A glutamate on an exposed loop stood out at this site, offering a negative charge beside a short strand and a partly hydrophobic helix. The target was a RepB-like DNA primase domain-containing protein from Myxococcia, possibly just one domain of it.

Target sequence: MNGILDFEPTTQDGKGGNPWWLILRCDDEVVRYYLWWIEKTEGIKLQRPLFGAHISVMRGEEAQQNATLWKEQQDTTCDFRYSHIVETQDGFWWLPVESRMLREIRAFYGLSPLPDFGFHLTIGRR

Starting nanobody: QVKLEESGGGSVQTGGSLRLTCAASGRGYTFILMGWFRQAPGKEREFVSGISVPSGRTGYADSVKGRFTISRDNAKNTVDLQMNSLKPEDTAIYYCAAFTTRPEGGLRILEFYWGQGTQVTVSS

Backbone model:
Amino acid sequence: MNGILDFEPTTQDGKGGNPWWLILRCDDEVVRYYLWWIEKTEGIKLQRPLFGAHISVMRGEEAQQNATLWKEQQDTTCDFRYSHIVETQDGFWWLPVESRMLREIRAFYGLSPLPDFGFHLTIGRR
Amino acid sequence: QVKLEESGGGSVQTGGSLRLTCAASGRGYTFILMGWFRQAPGKEREFVSGISVPSGRTGYADSVKGRFTISRDNAKNTVDLQMNSLKPEDTAIYYCAAFTTRPEGGLRILEFYWGQGTQVTVSS
Repeated sequence: MNGILDFEPTTQDGKGGNPWWLILRCDDEVVRYYLWWIEKTEGIKLQRPLFGAHISVMRGEEAQQNATLWKEQQDTTCDFRYSHIVETQDGFWWLPVESRMLREIRAFYGLSPLPDFGFHLTIGRR
Repeated sequence: QVKLEESGGGSVQTGGSLRLTCAASGRGYTFILMGWFRQAPGKEREFVSGISVPSGRTGYADSVKGRFTISRDNAKNTVDLQMNSLKPEDTAIYYCAAFTTRPEGGLRILEFYWGQGTQVTVSS
């Protein structure tokens, strides 16, 4: 599966744009499917993510190197895989994600290849 | 397919200089970021320097700022690393690396490639 890199993403009304935030924007069909499945199987209606289906690559994590090269990968496409086993804690539901490319991007900016708790695709929250 | 071939490695004494060259090739690929990483014995691979192909903007690890200079020759599709004031701590295998894109169905597919590495040894 693939997504598109979006540095410091914003909504149309100007929300977001947080410094050092990088997401991989994914097909919303993944979130729609798992929201439906959770409602069908658990009876729980979740709030959708504000930015749709996405994976946070860097979230408020200032680049420790290559800050002058920030955003150079904007609008490029990266592959990822997600686990079909939904995880949940503290009112959030998500899919664990693996991507070699996202690890390389983090390392390029001087961060550990994996964020704390790894990559994930949020389905929703209570 | 993308290929990155490093050259210019070798042995020098402390305070010496070396120039590394990375020759890049890949029909149908666009290079967007090129740079250098290094790995010393018993350590993890670390970033050294990078350059944006479209903008020419550069980045350096703090440990090499002021001593190393990255440059690119668009005509030859090469990236050079001029290493001055070398220290024993700079001893490592130096790897060329690149982010590239290739077109596929209207998308720009991001890929990352490593070279094979070249040894740099700085003696006391």

All structures and effects on binding described here came from computer prediction, not from experiments. Residues are numbered sequentially along each chain, without an antibody numbering scheme.

At the start, the binder's CDR2 met that glutamate, Glu72, through Ser52 and Arg57. CDR3 paired its backbone with the target's strand at Thr77 and packed against the helix carrying Met101, Ile105 and Phe108. Every mutation below was made in the binder.

The first variant changed serine 52 to histidine and leucine 110 to phenylalanine, and was predicted to impair binding severely. Ser52 had hydrogen-bonded to the target's Glu72, while Leu110 in CDR3 had nestled among its Gln73, Thr76, Cys78, Met101 and Ile105. No reliable complex emerged, and either larger ring may have caused crowding.

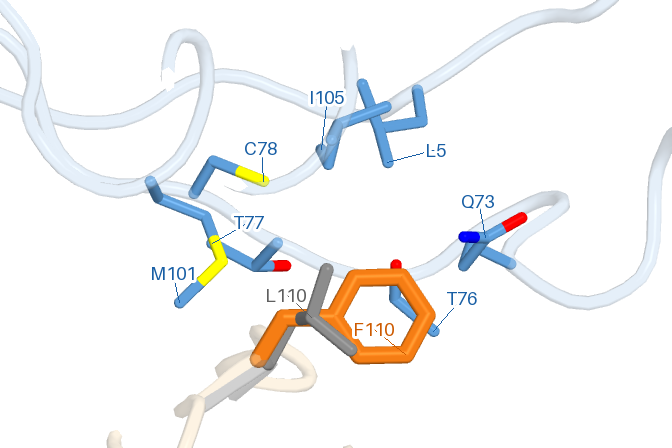
Leucine 110 to phenylalanine, overlaid on the earlier pose near target Cys78, Met101 and Ile105, with the old side chain gray, the new one orange and the target blue. Here and below, any dashes link polar atoms that lie close in one sampled model; the text follows the consensus of the predictions, so the two can differ.

Proline 54 to lysine, together with glutamate 111 to aspartate, was predicted to improve binding. In CDR2, Pro54 had grazed the target's Glu72, and Lys54 made no lasting contact. In CDR3, both acids only brushed the target's Met101. The binder's Ser55 gained a hydrogen bond to Glu72, perhaps because the loop relaxed without proline, though neither mutation was tested alone. Both were carried forward.

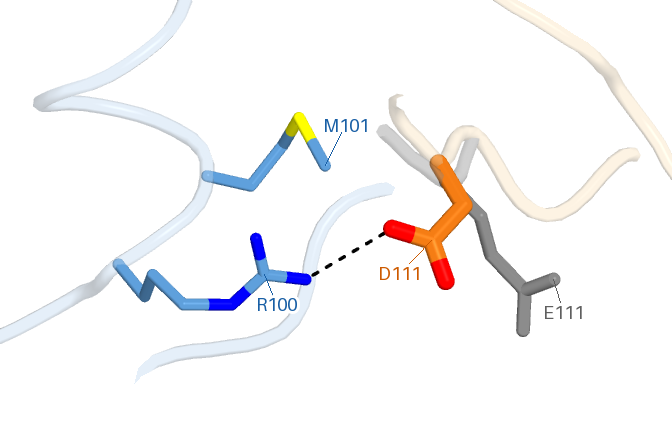
Glutamate 111 to aspartate, with target Arg100 and Met101.

With glycine 59 to leucine and arginine 108 to histidine, predicted binding was greatly impaired. Leu59 in CDR2 pressed on the target's Asn66 and Leu69, which glycine had hardly reached, and His108 in CDR3 kept the backbone bond to Thr77. The binder's Ser55 lost its bond to Glu72, so the added bulk may have displaced CDR2.

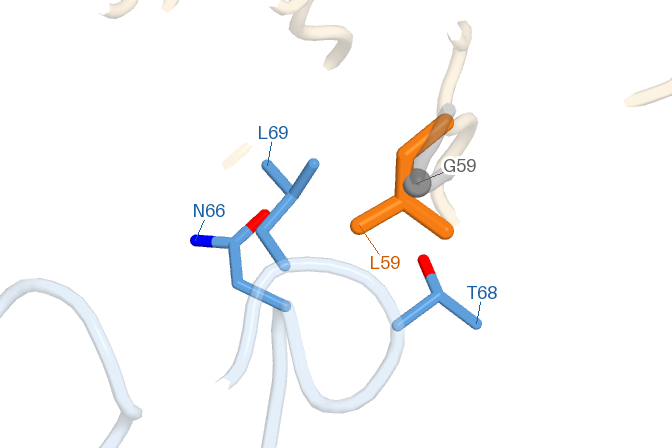
Glycine 59 to leucine, with target Asn66, Thr68 and Leu69.

Serine 55 to arginine left predicted binding about the same. A salt bridge replaced the hydrogen bond to the target's Glu72, but the binder's Ser52 lost its own bond there, possibly cancelling any gain. The mutation was not kept.

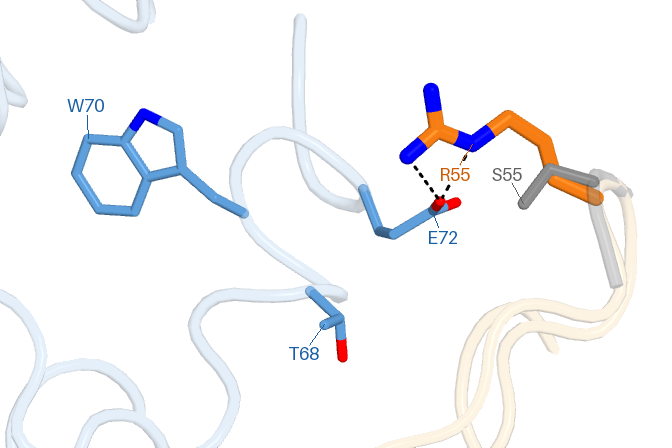
Serine 55 to arginine, with target Thr68, Trp70 and Glu72.

Next came leucine 110 to proline and aspartate 111 to glutamate, predicted to impair binding sharply. The complex could not be placed with confidence. Leu110 had shared backbone hydrogen bonding with the target's Thr77, and proline has no amide hydrogen to donate. It was the likelier cause, since the starting design had accommodated Glu111.

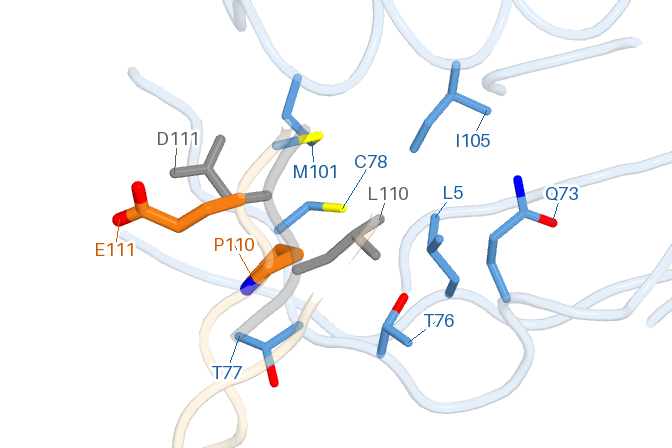
Leucine 110 to proline and aspartate 111 to glutamate, with target Thr77, Met101 and Ile105.

Isoleucine 109 to valine and leucine 110 to lysine were also predicted to impair binding heavily, leaving no dependable model. Ile109 had rested on the target's Thr77, and valine shortened it by one carbon. Putting a charge into the largely nonpolar pocket of Leu110 was probably the greater disturbance.

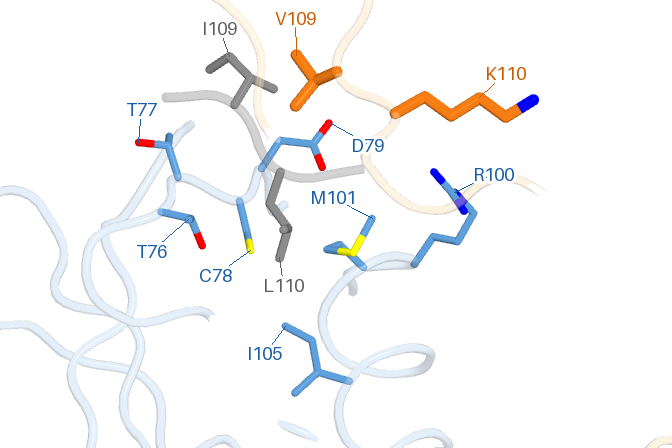
Leucine 110 to lysine and isoleucine 109 to valine, overlaid on the earlier pose near target Thr77, Cys78 and Met101.

For serine 52 to arginine with serine 55 to leucine, the prediction was strongly impaired binding. Arg52 formed a salt bridge with the target's Glu72, but Leu55 could not replace the serine's hydrogen bond. The binder's Arg57 settled against Thr68 and Leu69, while its Thr101 left Thr76, suggesting that the interface had shifted.

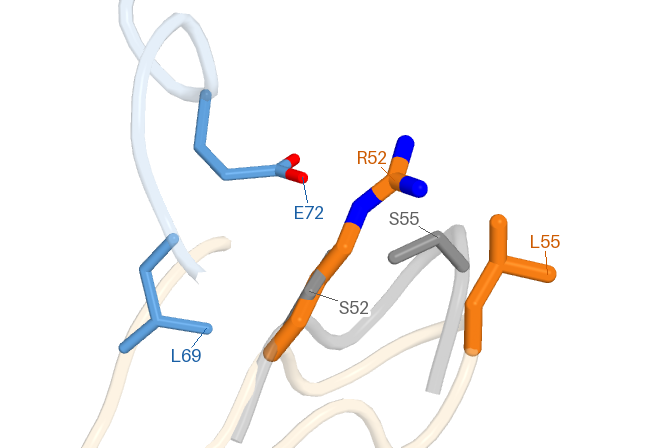
Serine 52 to arginine and serine 55 to leucine, with target Leu69 and Glu72.

Leucine 110 to tyrosine, on its own, was predicted to impair binding drastically. Leucine's close fit between the target's strand and helix gave way to an uncertain pose. A rigid ring with a polar tip probably did not suit that space.

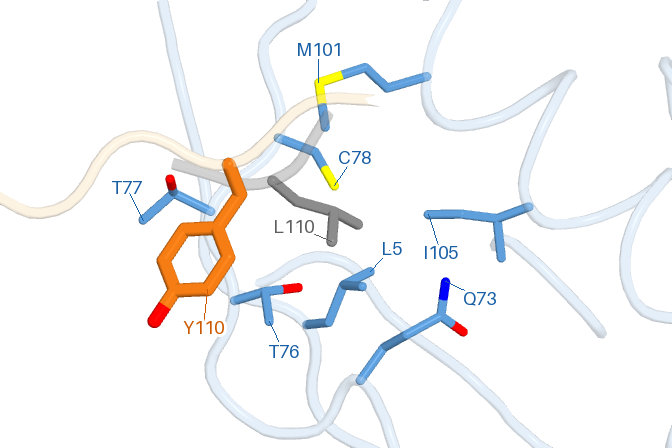
Leucine 110 to tyrosine, with target Thr76, Cys78, Met101 and Ile105.

Changing arginine 57 to tryptophan greatly impaired predicted binding. In the best design so far, Arg57 lay only loosely against the target's Thr68, Leu69 and Glu72. Tryptophan skimmed just the first two, and the binder's Ser55 lost its bond to Glu72. Even without close contact, the positive charge may have helped hold CDR2 near the glutamate.

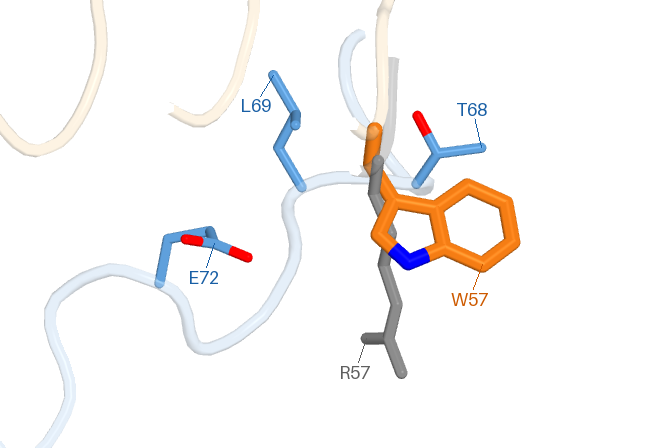
Arginine 57 to tryptophan, with target Thr68, Leu69 and Glu72.

Leucine 33 to isoleucine, in CDR1, was predicted to improve binding. Leucine had touched the target's Leu69, Glu72, Gln73 and Phe108, whereas isoleucine kept only Glu72 and Phe108. Meanwhile the binder's Arg57 gained a hydrogen bond to the backbone of Thr68. Branching closer to the main chain may have let the neighboring loop seat better. This became the best design so far.

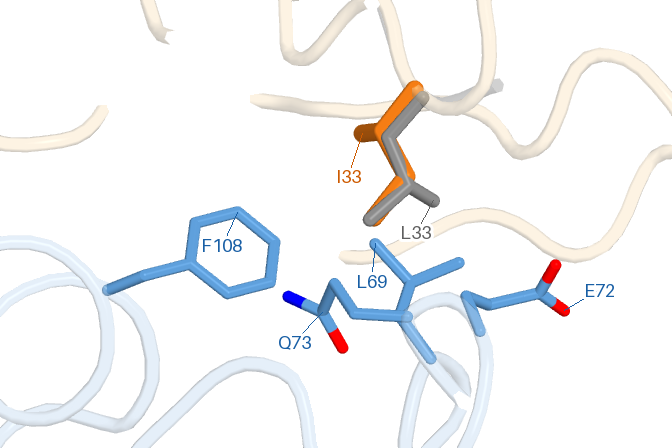
Leucine 33 to isoleucine, with target Leu69, Glu72, Gln73 and Phe108.

Serine 55 to arginine, now paired with leucine 107 to lysine, made little difference to predicted binding. Arg55 bonded to the target's Glu72 and the backbone of Trp70, while Lys107 in CDR3 stayed on Thr77 and reached Asn2. However, the binder's Arg57 lost its bond to Thr68, and its Asp111 lost both packing on Met101 and a salt bridge it had by then made with Arg100. Gains and losses apparently balanced, and neither mutation was retained.

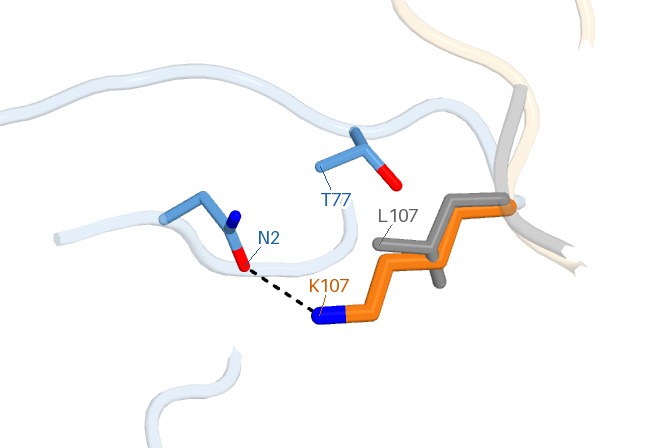
Leucine 107 to lysine, with target Asn2 and Thr77.

Serine 52 to tryptophan alone was predicted to impair binding severely. The small hydroxyl had bonded to the target's Glu72, and with the bulky indole no credible arrangement was found. There was probably too little room.

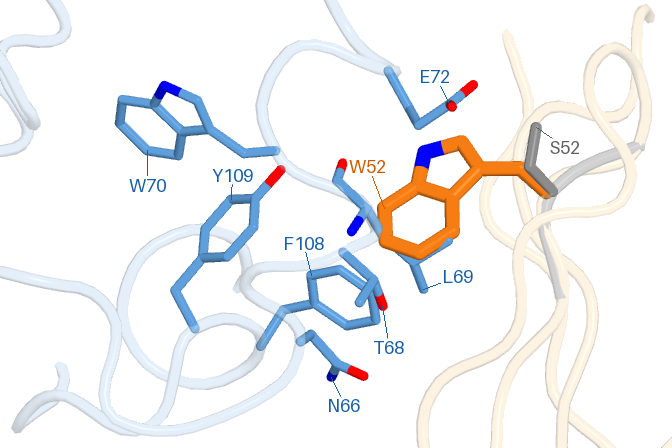
Serine 52 to tryptophan, overlaid on the earlier pose near target Leu69, Trp70 and Glu72.

A variant combining serine 52 to lysine and arginine 57 to lysine greatly impaired predicted binding. Lys52 touched the target's Leu69 and made a salt bridge with Glu72, but Lys57 lost arginine's bonds to Glu72 and Thr68. The binder's Ser55 and Asp111 also lost their partners, although its Phe112 gained packing on Glu104. One new ion pair seemed a poor substitute for the existing network.

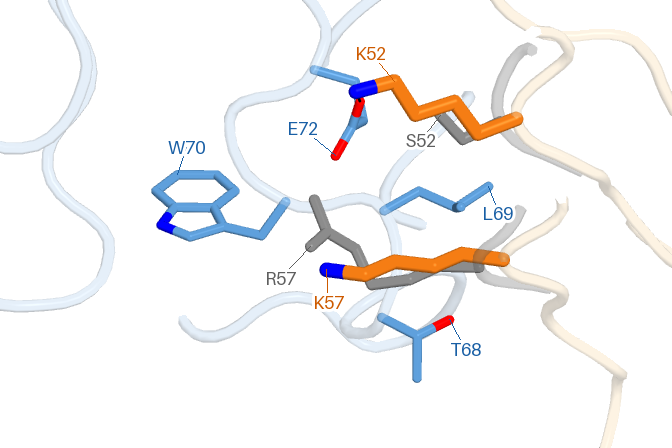
Serine 52 to lysine and arginine 57 to lysine, with target Thr68, Leu69 and Glu72.

Predicted binding was essentially unchanged by leucine 107 to serine. The shorter side chain scarcely reached the target's Thr77, and the binder's Asp111 lost hold of Arg100 and Met101. These contacts therefore seemed dispensable, though the mutation was not adopted.

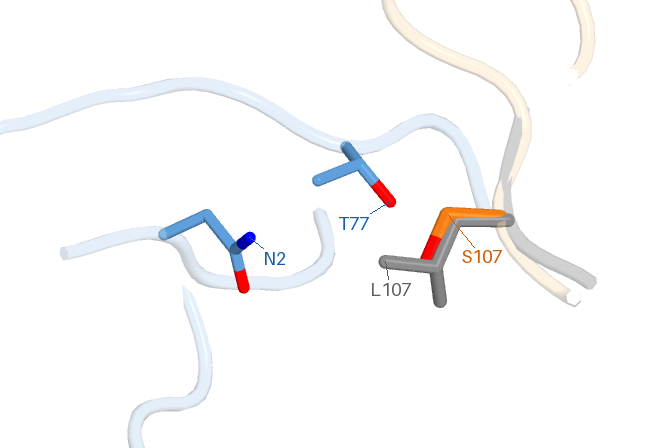
Leucine 107 to serine, with target Asn2 and Thr77.

Isoleucine 33 to arginine with aspartate 111 to tyrosine was predicted to impair binding profoundly. No trustworthy complex remained. Arginine put a long, charged chain where isoleucine had met the target's Phe108, and tyrosine removed the charge facing its Arg100. Their effects could not be separated.

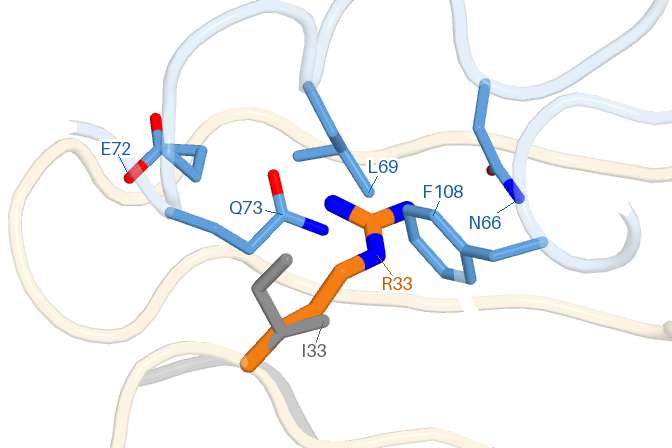
Isoleucine 33 to arginine, overlaid on the earlier pose near target Leu69, Glu72 and Phe108.

The best design overall carried leucine 33 to isoleucine, proline 54 to lysine and glutamate 111 to aspartate. It had a confidently modelled interface and was predicted to bind far better than the start.

Final nanobody: QVKLEESGGGSVQTGGSLRLTCAASGRGYTFIIMGWFRQAPGKEREFVSGISVKSGRTGYADSVKGRFTISRDNAKNTVDLQMNSLKPEDTAIYYCAAFTTRPEGGLRILDFYWGQGTQVTVSS

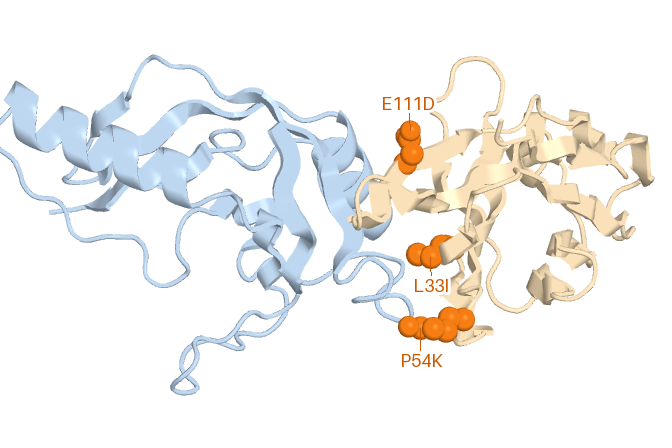
The final complex, with the target pale blue, the binder pale orange and the mutated side chains as orange spheres.

The predictions favored a binder that surrounded the target's Glu72 with small hydroxyls at positions 52 and 55 and an arginine at 57. They also favored leucine at 110, filling the pocket by the target's Met101 and Ile105, with the CDR3 backbone paired to Thr77. Against the target's Phe108, the preferred arrangement was a compact isoleucine at binder position 33, alongside the unvaried Phe99. Position 107 was tolerant, and 55 also accepted arginine. The changes to avoid were larger side chains at 52, even positive ones, replacement of Arg57, and rings or charge at 110, although several of these were seen only in paired mutations.